Designing a minibinder for a heavy-metal-associated domain

A lone surface histidine beside a pair of cysteines marks the binding site on our target, a heavy-metal-associated domain-containing protein from Chloroflexota. All structures and outcomes here are computed, not measured.

Target: MEAFMAQAITHDITVLAKAIHCAGCEARIQSVLIKMPGVQDVKADHKTQKISLTLDSENSSIQELKEKLEDLGYSTE

Starting 77-residue binder: SNLKGFSPKLQALEPIIEAKAKIAVKSMKTEKDIHKFADKLAKEIAKLTGEDEIEAGIFVTKIAKEHFKLAQAGKLN

The predicted pose of the binder on its target:
Amino acid sequence: MEAFMAQAITHDITVLAKAIHCAGCEARIQSVLIKMPGVQDVKADHKTQKISLTLDSENSSIQELKEKLEDLGYSTE
Amino acid sequence: SNLKGFSPKLQALEPIIEAKAKIAVKSMKTEKDIHKFADKLAKEIAKLTGEDEIEAGIFVTKIAKEHFKLAQAGKLN
């Protein structure tokens, strides 16, 4: 039963200042983050200000994802 | 320099986008305002030039975010 392979995890990032303002923001966030290492799925939601990520836990970094969001002008918790 | 990964046509628009951003940031209060500006200008760029709207939005956001930071620090003209 021991598994040494990466497994998918789900993680939410909360965006501050309601900076995700519309579908255009959602599309840009999703387009950038889906290309980052270990990111399997991205759903950004301007109504909740949350970015829901499905990640390969061994090949992804929440800190790097938050840094990328900051670079795009999205401050996060 | 941070803009070298974008299409040549977008890079050629940088002076015009920068001029617009310098004006717009004077009335911006939060990061949400950056993304509202970028969403509107990206649609215009895509319509007029055929450039990808998502790439244009990311490009505009990078320029506008820098000027927003400068305006908050009180260094914009």

The binder meets the target through its second and third helices. Each variant is made from the running best, initially this starting design. Residues belong to the binder unless marked as the target's.

Problem. Lys65, in helix 3, touches target Asp71 and Gly73, hydrogen-bonding to the former's backbone. Is Lys65Asp an improvement?

Solution. No, it is a large predicted step backward, with no reliable pose. The new carboxylate is probably repelled by target Glu70 and Asp71.

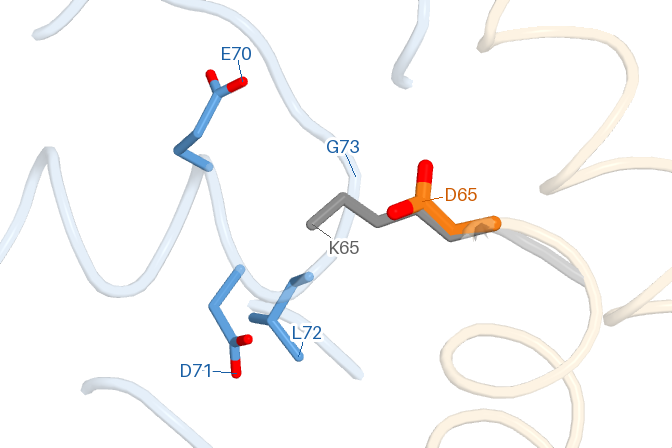
Lys65Asp is overlaid on the earlier pose near target Glu70 and Asp71 (old side chain gray, new orange, target blue). Throughout, dashed lines are the polar contacts of just the one model drawn; some don't hold up in repeat predictions, and the text doesn't count them.

Problem. Glu31 hydrogen-bonds to target Ser75, Asp39 forms a salt bridge with target Arg28, and Ile58 lies against target Arg28 and Val32. Do Glu31Phe, Asp39Gln and Ile58Glu together help or harm?

Solution. They harm predicted binding severely, leaving the binder's placement uncertain. Losing polar partners and charging a nonpolar contact could both contribute.

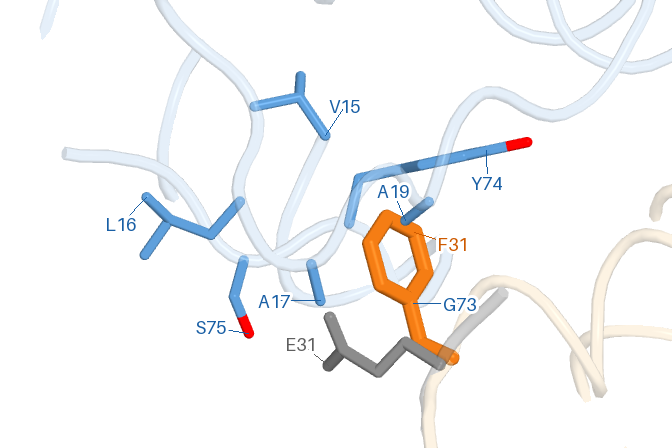
Glu31Phe is overlaid on the earlier pose near target Ala19 and Ser75.

Problem. Judge Glu31Asp, Leu48Ile and Ile58Val. Glu31 meets target Ser75, Ile58 meets target Arg28 and Val32, and Leu48 has no lasting target contact. Does binding drop?

Solution. Yes, predicted binding drops sharply, and no dependable complex emerges. The two shortened interface side chains may fall short of their partners.

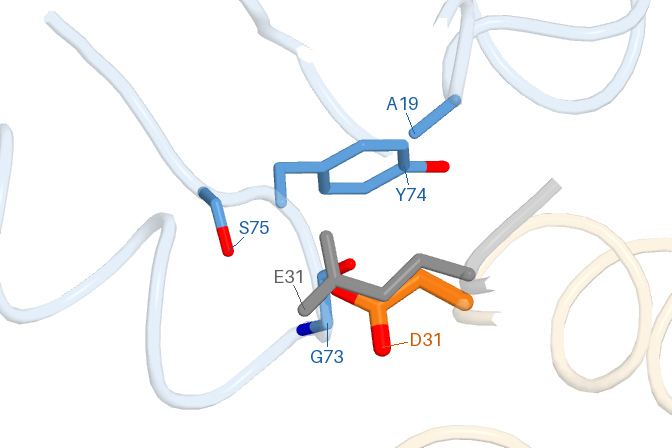
Glu31Asp is shown with target Tyr74 and Ser75.

Problem. In helix 2, Lys32 rests against target Lys18 and His21, and Lys36 against that same histidine. What happens with Lys32Arg and Lys36Met?

Solution. Predicted binding increases greatly, making this the running best. Both positions keep their contacts, and Arg32 adds a hydrogen bond to the backbone of target Lys18. That bond may anchor the loop, while uncharged methionine may suit the histidine ring better; neither effect is isolated.

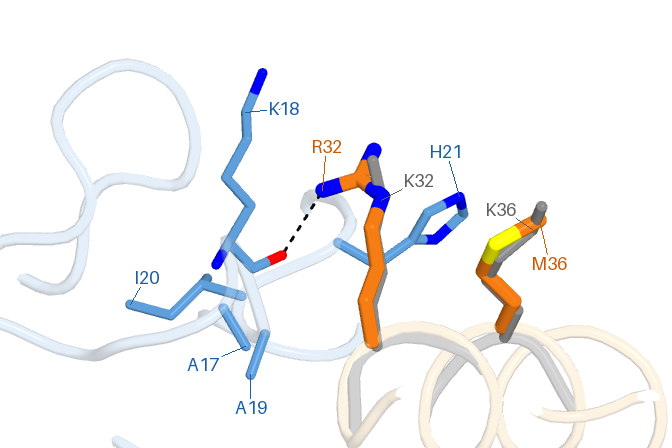
Lys32Arg and Lys36Met are shown with target Lys18 and His21.

Problem. Arg32 bonds to target Lys18, His35 nestles among target Ala19, Cys25, Gly73 and Tyr74, and Ile54 covers target Ala27 and Arg28. Does combining Arg32Lys, His35Gln and Ile54Thr improve binding, or is it a liability?

Solution. It is a major predicted liability, with no trustworthy pose. Giving up a ring, some nonpolar surface and perhaps a backbone bond plausibly loosens both helices.

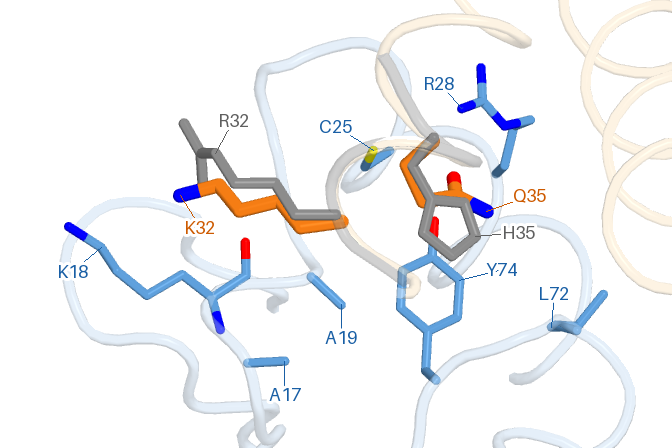
His35Gln and Arg32Lys are overlaid on the earlier pose near target Lys18 and Tyr74.

Problem. Arg32 and Met36 touch target His21, while Ile58 touches target Arg28 and Val32. If Arg32Lys, Met36Lys and Ile58Phe were the only differences, would binding remain the same?

Solution. No, it is predicted to decrease greatly, and the pose is unresolved. Restoring both lysines presumably undoes the earlier gain, and phenylalanine may crowd the target helix.

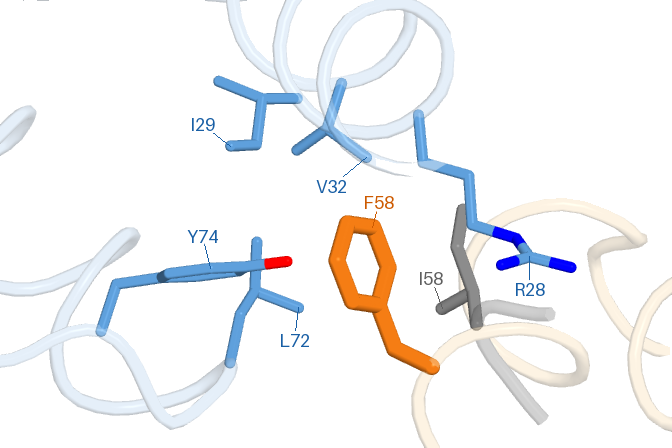
Ile58Phe is shown with target Arg28 and Val32.

Problem. Ala38 grazes target Arg28, while Asp39 pairs with that arginine and touches target Cys22. Is Ala38Glu with Asp39Ile an improvement?

Solution. No, it is a large step backward in the prediction, without a settled pose. Isoleucine cannot form the salt bridge, and an acid next door apparently cannot compensate.

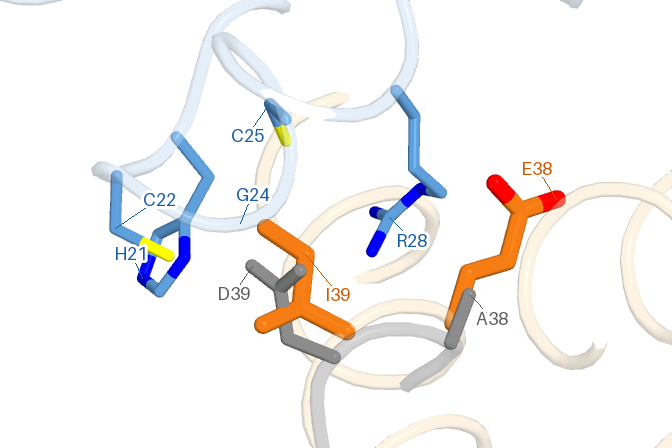
Asp39Ile and Ala38Glu are overlaid on the earlier pose near target Cys22 and Arg28.

Problem. Lys65 now touches target Gly73 and bonds to the backbone of target Glu70. Does Lys65Trp help or harm?

Solution. It helps predicted binding and is carried forward. Trp65 hydrogen-bonds to the backbones of target Glu70 and Asp71 and lies over target Leu72 and Gly73. Lys62 also reaches that leucine. The indole likely suits this spot by combining a hydrogen-bond donor with a broad face, for which glycine leaves room.

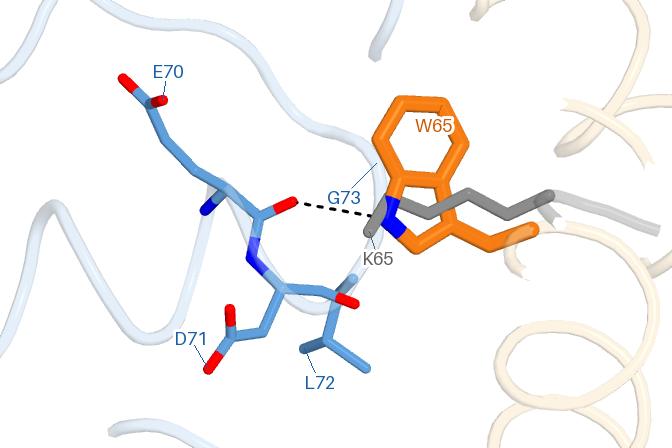
Lys65Trp is shown with target Glu70 through Gly73.

Problem. Judge Glu31Gln, Arg32Gln and Asp39His, which replace the partners of target Ser75, Lys18 and Arg28, respectively. Does binding drop?

Solution. Yes, modelled binding drops steeply. Both glutamines preserve their positions' hydrogen bonds but pack less, His39 only brushes the target, and Trp65 loses its bond to target Asp71. The missing salt bridge is a likely cause, though not an isolated one.

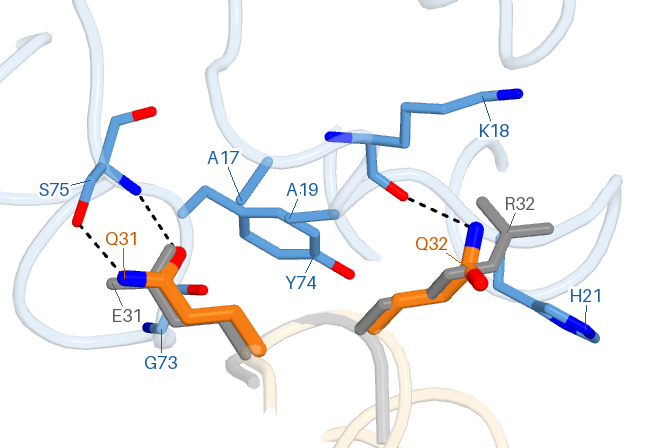
Glu31Gln and Arg32Gln are shown with target Lys18, His21 and Ser75.

Problem. Glu31 contacts target Gly73 and Ser75, and Ile58 contacts target Arg28 and Val32. What happens with Glu31Ala and Ile58Ala?

Solution. Predicted binding decreases greatly, with no clear docking position. Alanine's methyl group offers no hydrogen bond at 31 and probably too little bulk at 58.

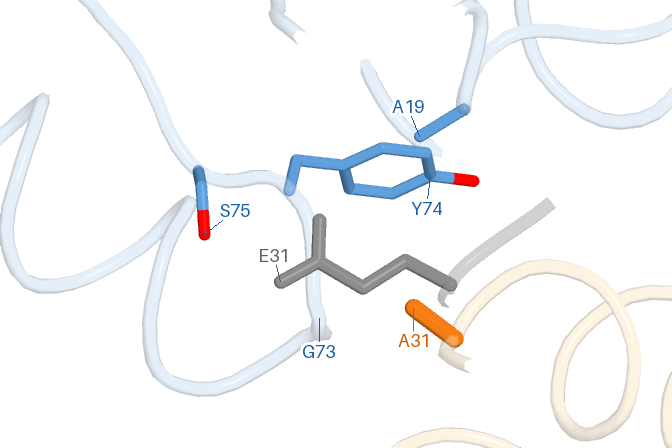
Glu31Ala is shown with target Gly73 and Ser75.

Problem. Glu31 hydrogen-bonds to target Ser75, His35 bonds to target Gly73 and Tyr74, and Ile54 touches target Ala27 and Arg28. Do Glu31Leu, His35Phe and Ile54Leu improve binding, or are they a liability?

Solution. They are a serious predicted liability, yielding no reliable complex. The new side chains cannot hydrogen-bond, suggesting that nonpolar bulk alone does not satisfy the target's terminal loop.

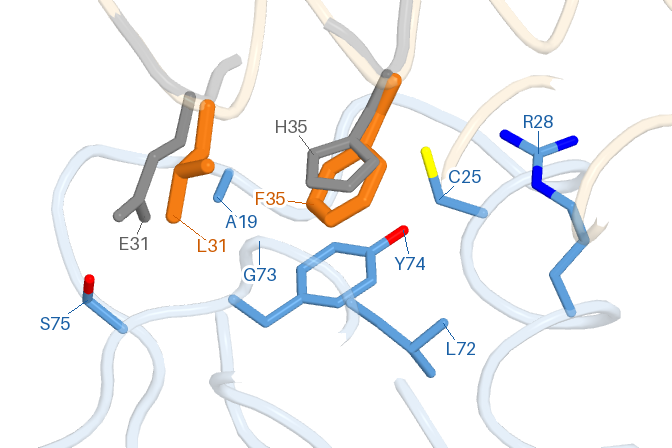
His35Phe and Glu31Leu are overlaid on the earlier pose near target Tyr74 and Ser75.

Problem. Glu31 bonds to target Ser75, and Trp65 covers target Leu72 and Gly73. With only Glu31His and Trp65Tyr, would binding remain the same?

Solution. No, it is expected to decrease. His31 bonds to the backbone of target Gly73 instead. Tyr65 still bonds to target Glu70, but neither it nor Lys62 packs against target Leu72. Losing either the serine or the leucine contacts could explain the decline.

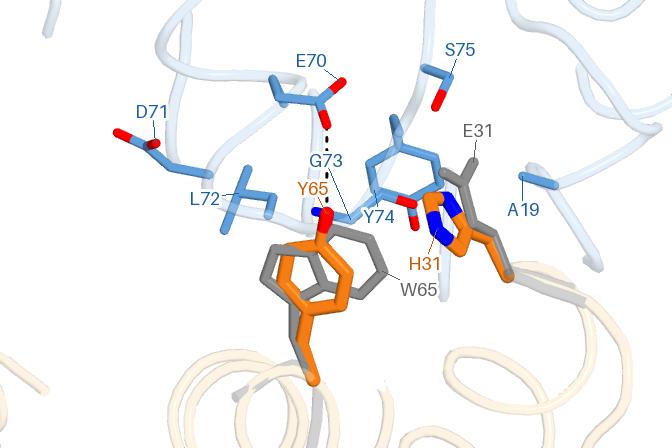
Trp65Tyr and Glu31His are shown with target Leu72, Gly73 and Ser75.

Problem. Asp39 pairs with target Arg28, and Ile54 leans on target Ala27 and Arg28. Is Asp39Asn with Ile54Phe an improvement?

Solution. No, it is a large computed setback. The binder shifts: Asn39 makes a hydrogen bond in place of the salt bridge, Phe54 meets target Arg28 and Ser31, and Glu31 leaves target Ser75. New contacts, including a salt bridge from Asp52 to target Lys35, apparently cannot repay those losses.

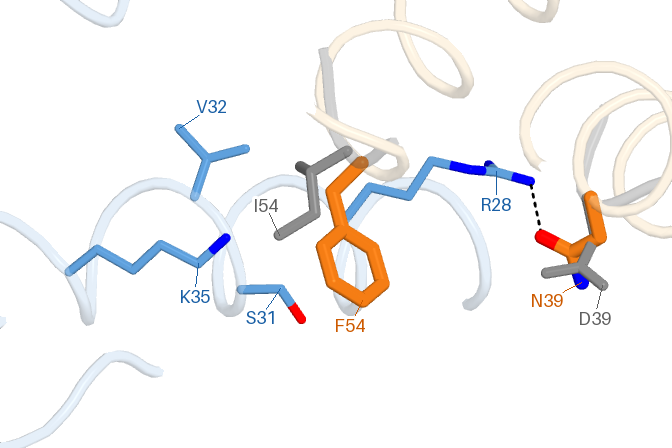
Ile54Phe and Asp39Asn appear near target Arg28 and Ser31, with the old binder overlaid on the new pose.

Problem. Ala38 skims target Arg28, and Ile58 rests on target Arg28 and Val32. Do Ala38Ser and Ile58Leu help or harm?

Solution. Neither, really: predicted binding is about the same, and the running best stays. Both positions keep their contacts, leucine presumably supplying equivalent nonpolar bulk. Asp39 gains a bond to target His21, perhaps offsetting the packing that Lys62 and Trp65 lose at target Leu72.

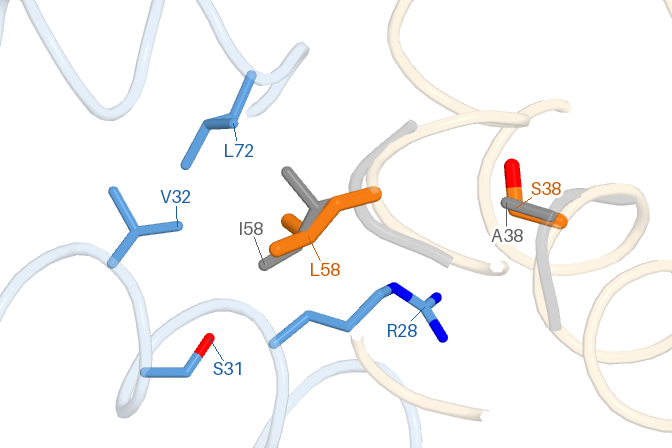
Ile58Leu and Ala38Ser are shown with target Arg28 and Val32.

Problem. Judge Arg32Lys, His35Gln and Met36Lys. Arg32 and Met36 contact target His21, while His35 bonds to target Gly73 and Tyr74. Does binding drop?

Solution. Yes, predicted binding drops. In a shifted pose, neither lysine holds a target contact, Gln35 turns to target Cys22, Gly24 and Arg28, and Glu31 loses target Ser75. The replaced trio probably keeps helix 2 aligned with the target's loops.

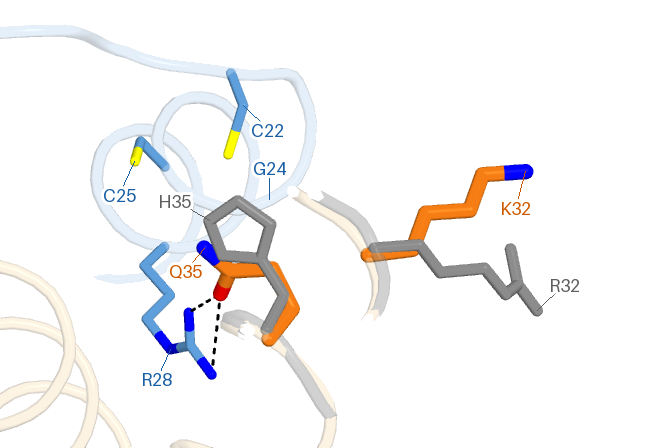
His35Gln and Arg32Lys appear with target Cys22 and Arg28, with the old binder overlaid on the new pose.

Problem. Glu31 bonds to target Ser75, Arg32 touches target Lys18 and His21, and Ile34 has no persistent target contact. What happens with Glu31Gln, Arg32Asn and Ile34Met?

Solution. Predicted binding increases, and this becomes the running best. Gln31 keeps a bond to target Ser75 and touches target Ala19. Asn32 bonds to both target His21 and the backbone of target Lys18, while Met34 just brushes target Leu72 and Gly73. Elsewhere, His35 and Thr61 gain contacts with target Leu72 and Glu55 pairs with target Lys35, though Trp65 loses a backbone bond. Compact asparagine may let the helices settle more snugly, but no single mutation can be credited.

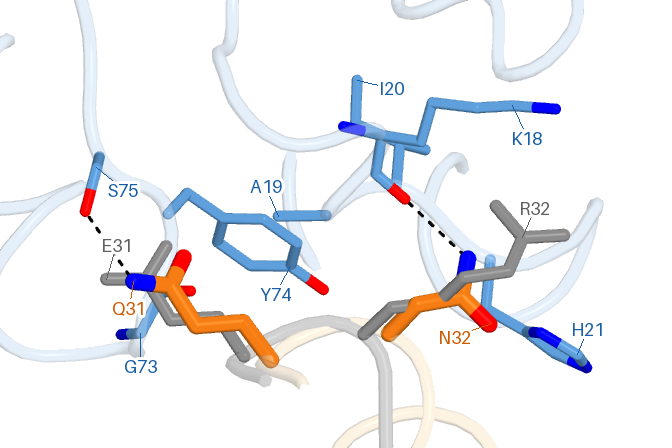
Arg32Asn and Glu31Gln are shown with target Lys18, His21 and Ser75.

Problem. Met34 grazes target Leu72 and Gly73, and Ile54 covers target Ala27 and Arg28. Does Met34Phe with Ile54Asp improve binding, or is it a liability?

Solution. It is a severe predicted liability, leaving no dependable pose. Despite the nearby positive charge, position 54 may need nonpolar packing, or phenylalanine may fit poorly at 34.

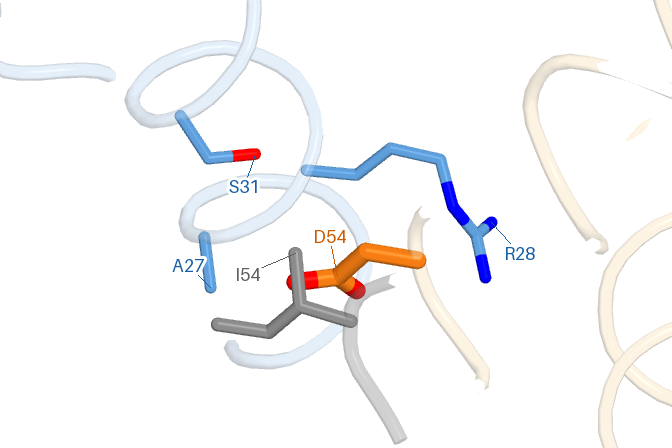
Ile54Asp is shown with target Ala27 and Arg28.

The overall best carries Glu31Gln, Lys32Asn, Ile34Met, Lys36Met and Lys65Trp. It has a confidently modelled interface and is predicted to bind far better than the start.

Final binder: SNLKGFSPKLQALEPIIEAKAKIAVKSMKTQNDMHMFADKLAKEIAKLTGEDEIEAGIFVTKIAWEHFKLAQAGKLN

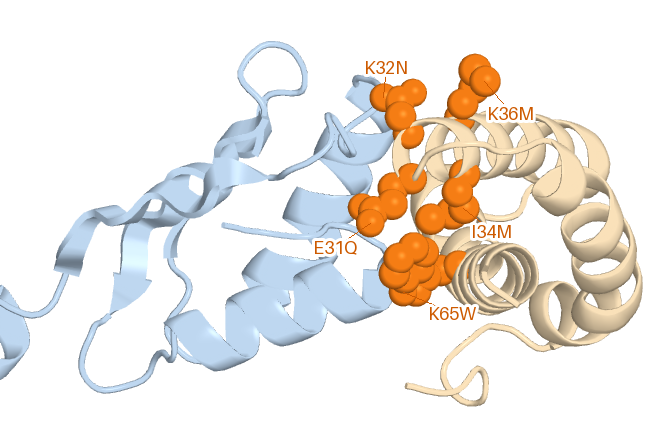
The final complex shows the target in pale blue, the binder in pale orange and the mutated side chains as orange spheres.

On helix 2, the predictions favor hydrogen-bonding partners for the target's loops: Gln31 for target Ser75, Asn32 for target Lys18 and His21, and His35 for target Leu72 through Tyr74. They also favor Met36 against target His21 and acidic Asp39 opposite target Arg28. On helix 3, they favor medium nonpolar side chains against the target helix, isoleucine at 54 and isoleucine or leucine at 58, plus tryptophan at 65 over target Leu72 and Gly73.

They disfavor aspartate at 65. Less certainly, because these mutations come in combinations, they disfavor replacing His35, Asp39 or Ile54, making 31 short or nonpolar, and shrinking, enlarging or charging 58.